# A nanobody against orotate phosphoribosyltransferase, mutation by mutation

The target is the enzyme orotate phosphoribosyltransferase.

Target sequence: MKNDLIALLKEQDIVRTSAVTLRNGKTATFYVDVKKAYGNPRLLNAIAKEMWKLIDKSVTCIAASGYGGIPLASALSAQYNVALTLVRDAVKDHGTKAVIDGYVPHSNDCIAIVDDVCTTGGSLRDTIQALEHTGAKVVGCCVVVKRGEAQLSAPLTHLLTPQDLF

Starting nanobody, numbered sequentially along the chain shown: DVQLQESGGGLVQAGGSLRLSCAASGSLSSFLNSGWWRQAPGKEREFVARIDRNGDTYLADSVKGRFTISIDSAENTLALQMNRLKPEDTAVYYCFAVLYGTYWGQGTQVTVSS

The predicted pose of the binder on its target:
Amino acid sequence: MKNDLIALLKEQDIVRTSAVTLRNGKTATFYVDVKKAYGNPRLLNAIAKEMWKLIDKSVTCIAASGYGGIPLASALSAQYNVALTLVRDAVKDHGTKAVIDGYVPHSNDCIAIVDDVCTTGGSLRDTIQALEHTGAKVVGCCVVVKRGEAQLSAPLTHLLTPQDLF
Amino acid sequence: DVQLQESGGGLVQAGGSLRLSCAASGSLSSFLNSGWWRQAPGKEREFVARIDRNGDTYLADSVKGRFTISIDSAENTLALQMNRLKPEDTAVYYCFAVLYGTYWGQGTQVTVSS
Repeated sequence: MKNDLIALLKEQDIVRTSAVTLRNGKTATFYVDVKKAYGNPRLLNAIAKEMWKLIDKSVTCIAASGYGGIPLASALSAQYNVALTLVRDAVKDHGTKAVIDGYVPHSNDCIAIVDDVCTTGGSLRDTIQALEHTGAKVVGCCVVVKRGEAQLSAPLTHLLTPQDLF
Repeated sequence: DVQLQESGGGLVQAGGSLRLSCAASGSLSSFLNSGWWRQAPGKEREFVARIDRNGDTYLADSVKGRFTISIDSAENTLALQMNRLKPEDTAVYYCFAVLYGTYWGQGTQVTVSS
């Protein structure tokens, strides 16, 4: 349950109280350090278990890009026996196609994208764009923490907002 | 490369039961997961059920408590037991399996009359 997850996060000191400047210029006195939770297998498994409840069961693979998403996608893949798709951003080099590794989706595939935090949705949009050329359908995105609104071509679900941690 | 063939479809009265089978050209135990989708006329394909290599099952909310998915390892077949059928279960049912790609069968028609 979500409350059980919040209790685990507090028990393991994942919630940090530090001044953080938000996008609107205001200061938040805390935030969840999602990557710190990855270092504890109990927390990583608990996060993956709660995320799996939100992920459309029609998916044939879980995709992620970057340091924040790949550990979650890997845990979901291993625990729930769904294929793992890794997206590496090559746009910085040449502005061309992203590199897709692991399970390579095709038109018969349905994809869920996972990540640790969504603020503006830029990382998720880049990953969606990289996967559109496969012909596969991105059926949704799921993040651990939603910190802002994002315009995405696929539905966005989340486990937590900063407010949930009070 | 992977060939899937459904069987067991047909016409049944509401409240009745059907058992669908799916034969695979490869060993079902080698797939990451396998399952069933369905498509009613004029609608998009809809997920029905999946079973993974650990034996864990996932069913769509619309069929929970009525449908059961299983693998018969000796016969190398995937089965969908459909009980308490409703007219809204009328669709073409497709077997699928995931290995190096996602493969689909040809489909079998299930018609539930009221």

Every structure and every binding effect described here is a computational prediction; no experimental measurements were used.

1. The first round makes the mutation Asn33Lys in CDR1 of the starting design, which serves as the first reference. Predicted binding is sharply reduced. In the reference, the side chain of Asn33 hydrogen-bonds to the backbone of the target's Asn81. With Lys33 the model does not settle on a reliable placement, so there are no new contacts to compare. A likely reason is that lysine, longer and positively charged, is a poor substitute for the compact, neutral asparagine. The reference stays as it is.

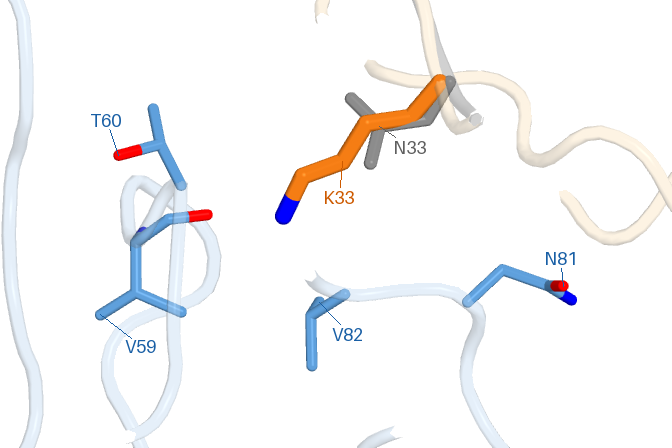
Asn33Lys, with the variant laid onto the earlier design's pose: old side chain gray, new one orange, target residues Val59, Thr60, Asn81 and Val82 blue. Throughout, dashed lines are the polar contacts of just the one model drawn; a bond that most other predictions lack is treated as absent in the text.

2. Asn54Asp, in CDR2, is the next mutation, and predicted binding is improved. Asn54 sits at the edge of the interface, making only slight contact with the target's Gln79 and Asn81. Asp54 forms a hydrogen bond with Asn81. The two side chains are nearly the same size, so the gain probably comes from the negative charge, which can strengthen a hydrogen bond to a polar partner. The mutation is kept, and the design carrying Asp54 becomes the reference.

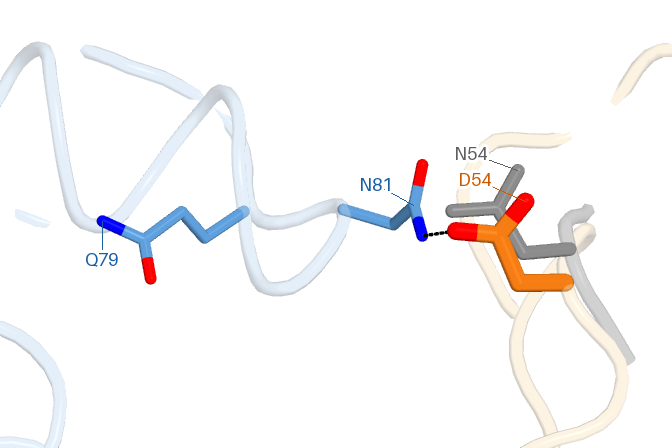
Asn54Asp in CDR2, with target residues Gln79 and Asn81.

3. Arg50Tyr, also in CDR2, is predicted to bind far more weakly than the reference. Arg50 lies against the target's Trp52, and its side chain hydrogen-bonds to the backbone of Lys57 and Val59. Once tyrosine takes its place, the modelled complex loses its definition and no trustworthy contacts can be read. Tyrosine is aromatic and can form hydrogen bonds, but it lacks arginine's positive charge, which may be what this spot requires. Arg50 is retained.

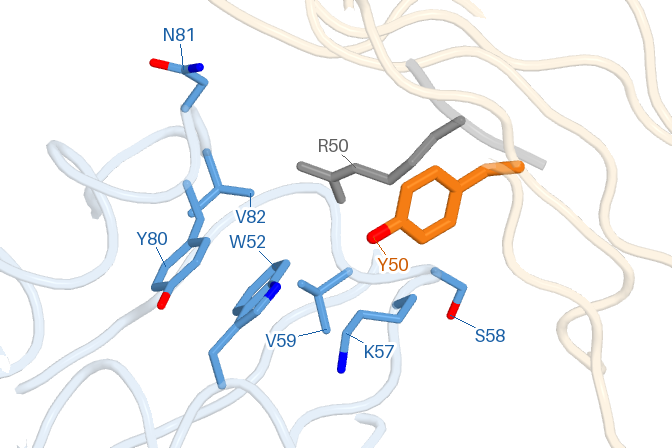
Arg50Tyr in CDR2, with target residues Trp52, Lys57, Ser58, Val59, Tyr80, Asn81 and Val82.

4. In Tyr58Phe, a CDR2 tyrosine loses only its hydroxyl group, and predicted affinity falls, though not drastically. Tyr58 packs against the target's Trp52 and Lys57 and also hydrogen-bonds to Trp52. Phe58 keeps the packing but cannot make the hydrogen bond. That missing bond is the simplest explanation for the loss, and it suggests that the aromatic ring alone does only part of the work here. The reference is unchanged.

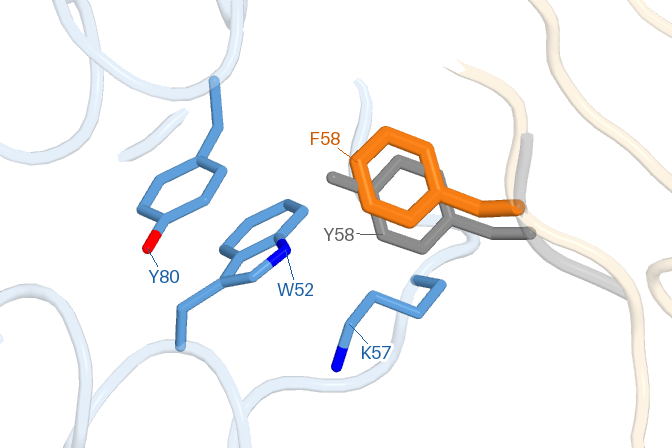
Tyr58Phe in CDR2, with target residues Trp52, Lys57 and Tyr80.

5. Arg50Leu returns to the CDR2 arginine, and the calculation strongly disfavors it. The reference side chain combines contact with the target's Trp52 and hydrogen bonds to the backbone of Lys57 and Val59. Leucine could offer greasy contact but no hydrogen bonds, and the variant is left without a dependable pose. The inference is that hydrophobic bulk does not replace a charged, polar side chain at this position. Arg50 stays.

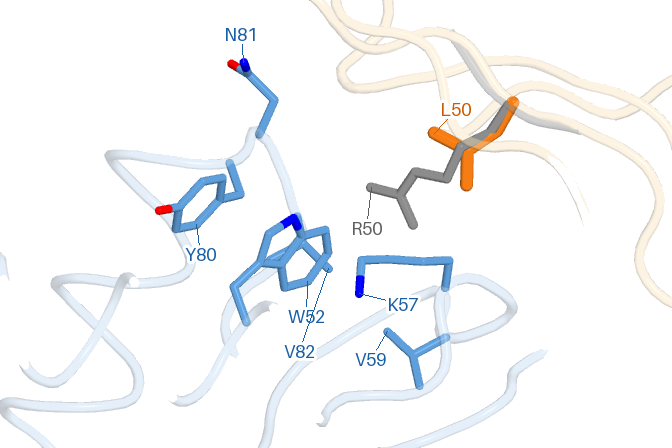
Arg50Leu, with the variant laid onto the earlier design's pose, beside target residues Trp52, Lys57, Val59, Tyr80, Asn81 and Val82.

6. Tyr100Ile moves to CDR3, and the variant is expected to be a much weaker binder. The contacts do not explain why. Tyr100 only grazes the target's Tyr103 in the reference, and Ile100 does much the same. The mutation does remove an aromatic ring and a hydroxyl group, but nothing seen at the interface shows how that would matter. The reference keeps Tyr100.

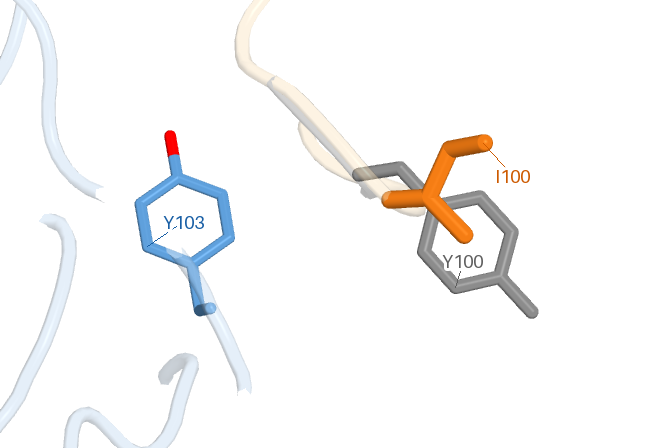
Tyr100Ile in CDR3, with target residue Tyr103.

7. With Arg50Ser, predicted binding again drops steeply. Serine is polar and can hydrogen-bond, but it is much smaller than arginine and uncharged. The model gives no reliable position for the variant, so the fate of the contacts with the target's Trp52, Lys57 and Val59 cannot be followed directly. Serine is probably too short to replace what arginine does. The mutation is not carried forward.

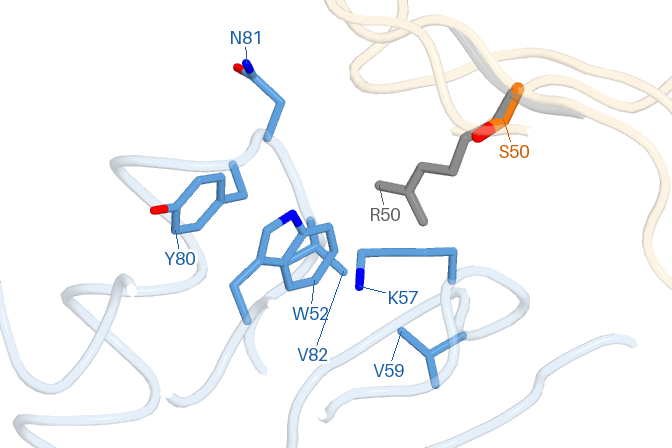
Arg50Ser, with the variant laid onto the earlier design's pose, beside target residues Trp52, Lys57, Val59, Tyr80, Asn81 and Val82.

8. Arg50Pro is likewise predicted to bind far more weakly. Proline has a small, nonpolar side chain, with nothing to offer the backbone of the target's Lys57 and Val59 in place of arginine's hydrogen bonds. That lost polarity is a reasonable explanation, although the uncertain pose of the variant prevents a contact-by-contact comparison. The reference goes on with Arg50.

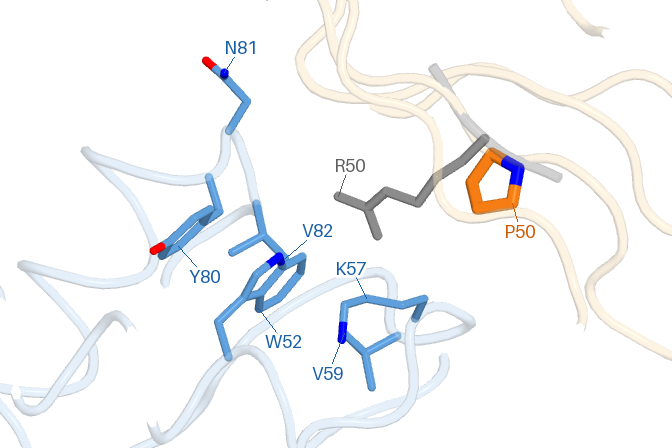
Arg50Pro, with the variant laid onto the earlier design's pose, beside target residues Trp52, Lys57, Val59, Tyr80, Asn81 and Val82.

9. Leu99Ile, in CDR3, exchanges one hydrophobic side chain for another of the same size but different shape, and predicted affinity falls sharply. Leu99 has only marginal contact with the target's Tyr103, and the model of the Ile99 variant is too uncertain to interpret. The contacts therefore do not account for such a large effect from so modest a change. Leu99 remains in the reference.

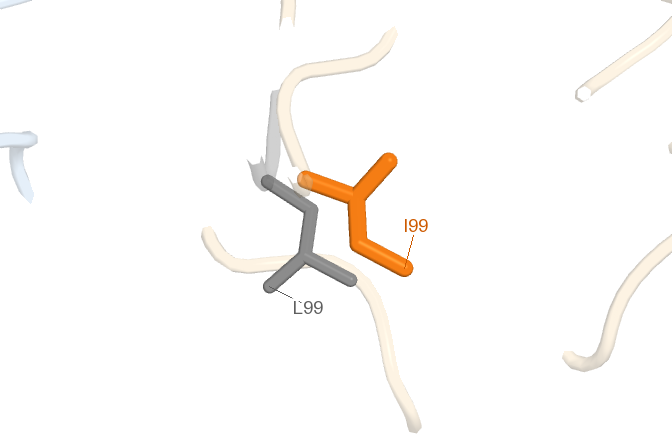
Leu99Ile in CDR3, where no target residue is close enough to be drawn.

10. Asp54Ser revisits the position changed in round 2, and the calculation disfavors it by a moderate margin. Both side chains hydrogen-bond to the target's Asn81, so the presence of that bond cannot be the whole story. What serine lacks is aspartate's negative charge, which may make the interaction stronger. This fits the earlier preference for aspartate over neutral asparagine. Asp54 is kept.

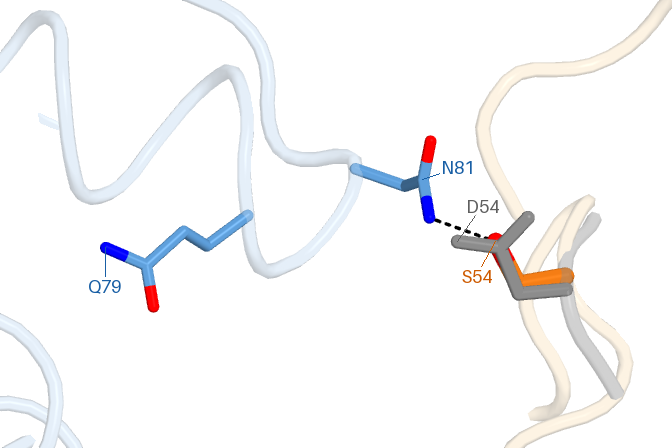
Asp54Ser in CDR2, with target residues Gln79 and Asn81.

11. Arg50Gly strips the CDR2 position of its side chain, and the result is expected to be a much weaker binder. Glycine can supply neither the contact with the target's Trp52 nor the side-chain hydrogen bonds to the backbone of Lys57 and Val59. Losing all of these at once plausibly explains the drop, though here too the modelled pose is unreliable. The reference does not change.

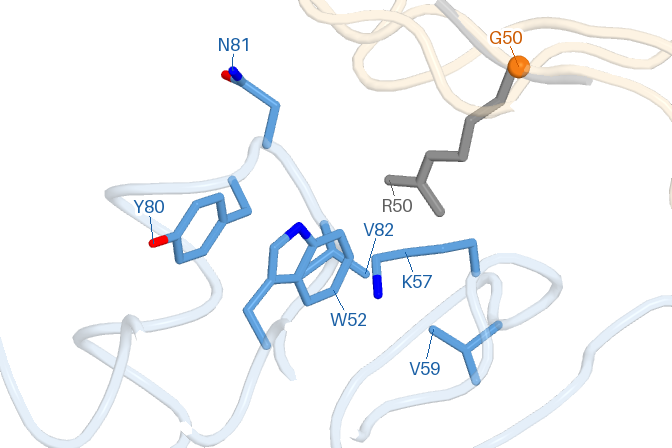
Arg50Gly, with the variant laid onto the earlier design's pose, beside target residues Trp52, Lys57, Val59, Tyr80, Asn81 and Val82.

12. Gly101Ala adds a single methyl group in CDR3, and the variant is predicted to bind more tightly. Its contacts offer no clear reason: glycine and alanine both lie at the margin of the target's Tyr103, with little direct interaction. All that can be said is that the model tolerates, and indeed prefers, this small increase in size. The mutation is carried forward, so the reference now has both Asp54 and Ala101.

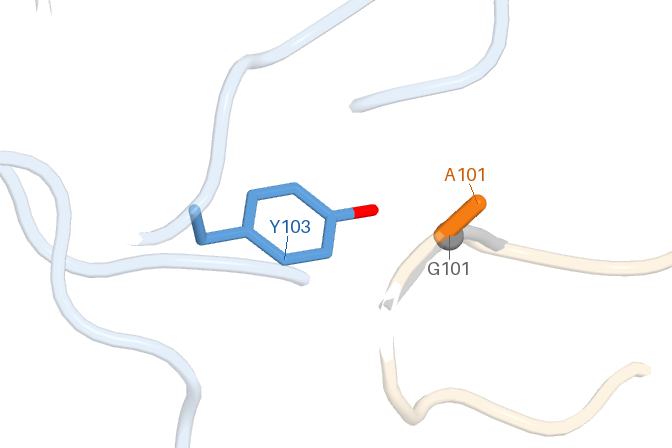
Gly101Ala in CDR3, with target residue Tyr103.

13. Tyr58Arg puts a long, charged side chain in place of the CDR2 tyrosine, and predicted binding is greatly reduced. Arg58 still packs on the target's Trp52 and Lys57, and its side chain gains hydrogen bonds to the backbone of Trp52, Ile55 and Asp56. Nearby, however, the binder's Arg50 gives up its hydrogen bonds to the backbone of Lys57 and Val59 for one to the backbone of Tyr80, and the binder's Thr102 no longer packs on Thr60. The new bonds probably do not compensate for this disruption. Tyr58 stays.

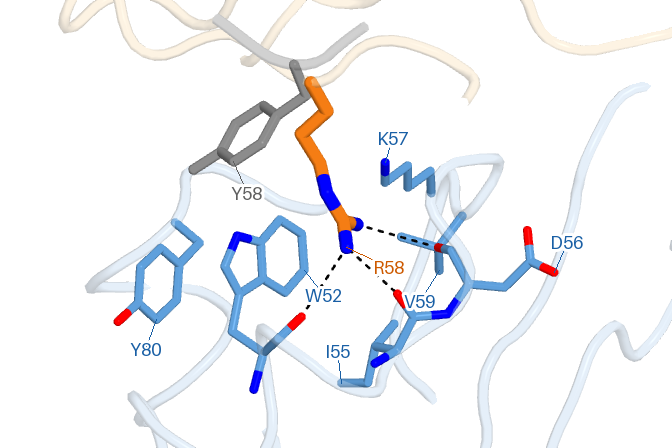
Tyr58Arg in CDR2, with target residues Trp52, Ile55, Asp56, Lys57, Val59 and Tyr80.

14. Ala101Trp tests a very large side chain at the position changed in round 12, and it is strongly disfavored by the calculation. Trp101 packs on the target's His106, a contact that Ala101 does not make. The extra contact brings no predicted benefit, perhaps because so bulky a side chain fits poorly in this part of CDR3. Ala101 remains in the reference.

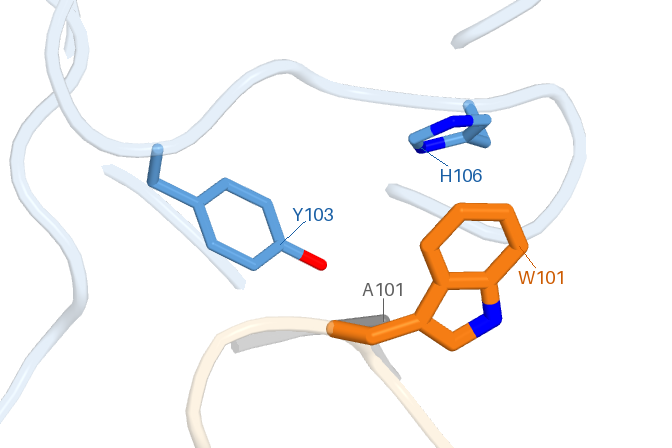
Ala101Trp in CDR3, with target residues Tyr103 and His106.

15. Thr102Asp, next door in CDR3, leads to a steep fall in predicted affinity. Thr102 is richly connected: it packs on the target's Thr60, its side chain hydrogen-bonds to Tyr103 and Asp109, and its backbone hydrogen-bonds to Tyr103 and Asn108. The Asp102 variant has no dependable pose. Aspartate brings a negative charge close to the target's own Asp109, and repulsion between the two is a plausible cause. Thr102 is retained.

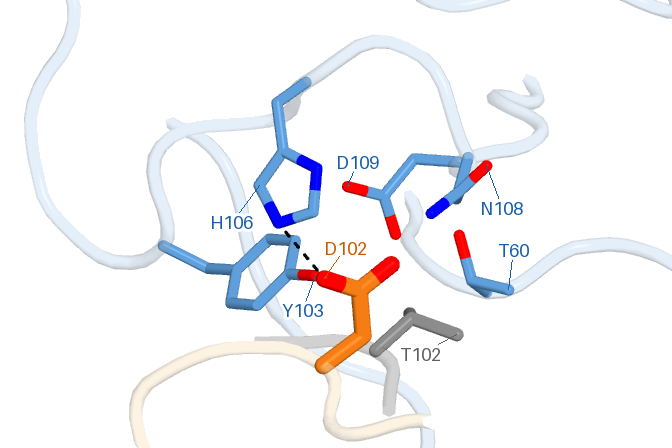
Thr102Asp in CDR3, with target residues Thr60, Tyr103, His106, Asn108 and Asp109.

The best design overall is the reference left after round 15. It differs from the starting nanobody by Asn54Asp and Gly101Ala, and is predicted to bind far more tightly, although its modelled interface earns only moderate confidence.

Final nanobody sequence: DVQLQESGGGLVQAGGSLRLSCAASGSLSSFLNSGWWRQAPGKEREFVARIDRDGDTYLADSVKGRFTISIDSAENTLALQMNRLKPEDTAVYYCFAVLYATYWGQGTQVTVSS

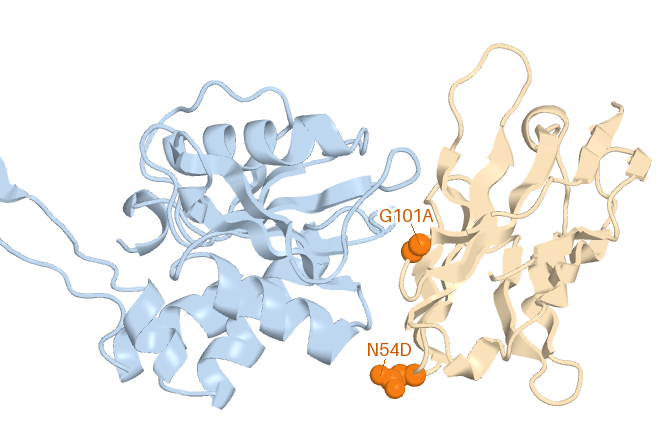
The whole final complex, with the target pale blue, the binder pale orange and the side chains that differ from the start shown as orange spheres.

**What this target wants from a binder**

The predictions favor a polar CDR2 surrounded by well-fitted contacts. At position 50 they favor arginine, whose side chain reaches the backbone of the target's Lys57 and Val59; tyrosine, leucine, serine, proline and glycine all fare far worse, while lysine is untested. Position 58 favors tyrosine, which combines an aromatic surface with a hydrogen bond to Trp52: phenylalanine keeps only the first, and arginine disturbs its neighbors. Position 54 favors aspartate over asparagine and serine, so a negative charge facing Asn81 appears useful. In CDR1, asparagine at position 33 is preferred to lysine.

In CDR3, the predictions favor threonine at position 102 and advise against a negative charge there, near the target's Asp109. Position 101 suits alanine better than glycine or tryptophan, which suggests keeping it small. Tyr100 and Leu99 are also best left alone, at least against isoleucine, though their few contacts do not show why. Leu32, Trp37, Phe47 and Trp104 also touch the target in the final model, but none was varied, so their importance remains open.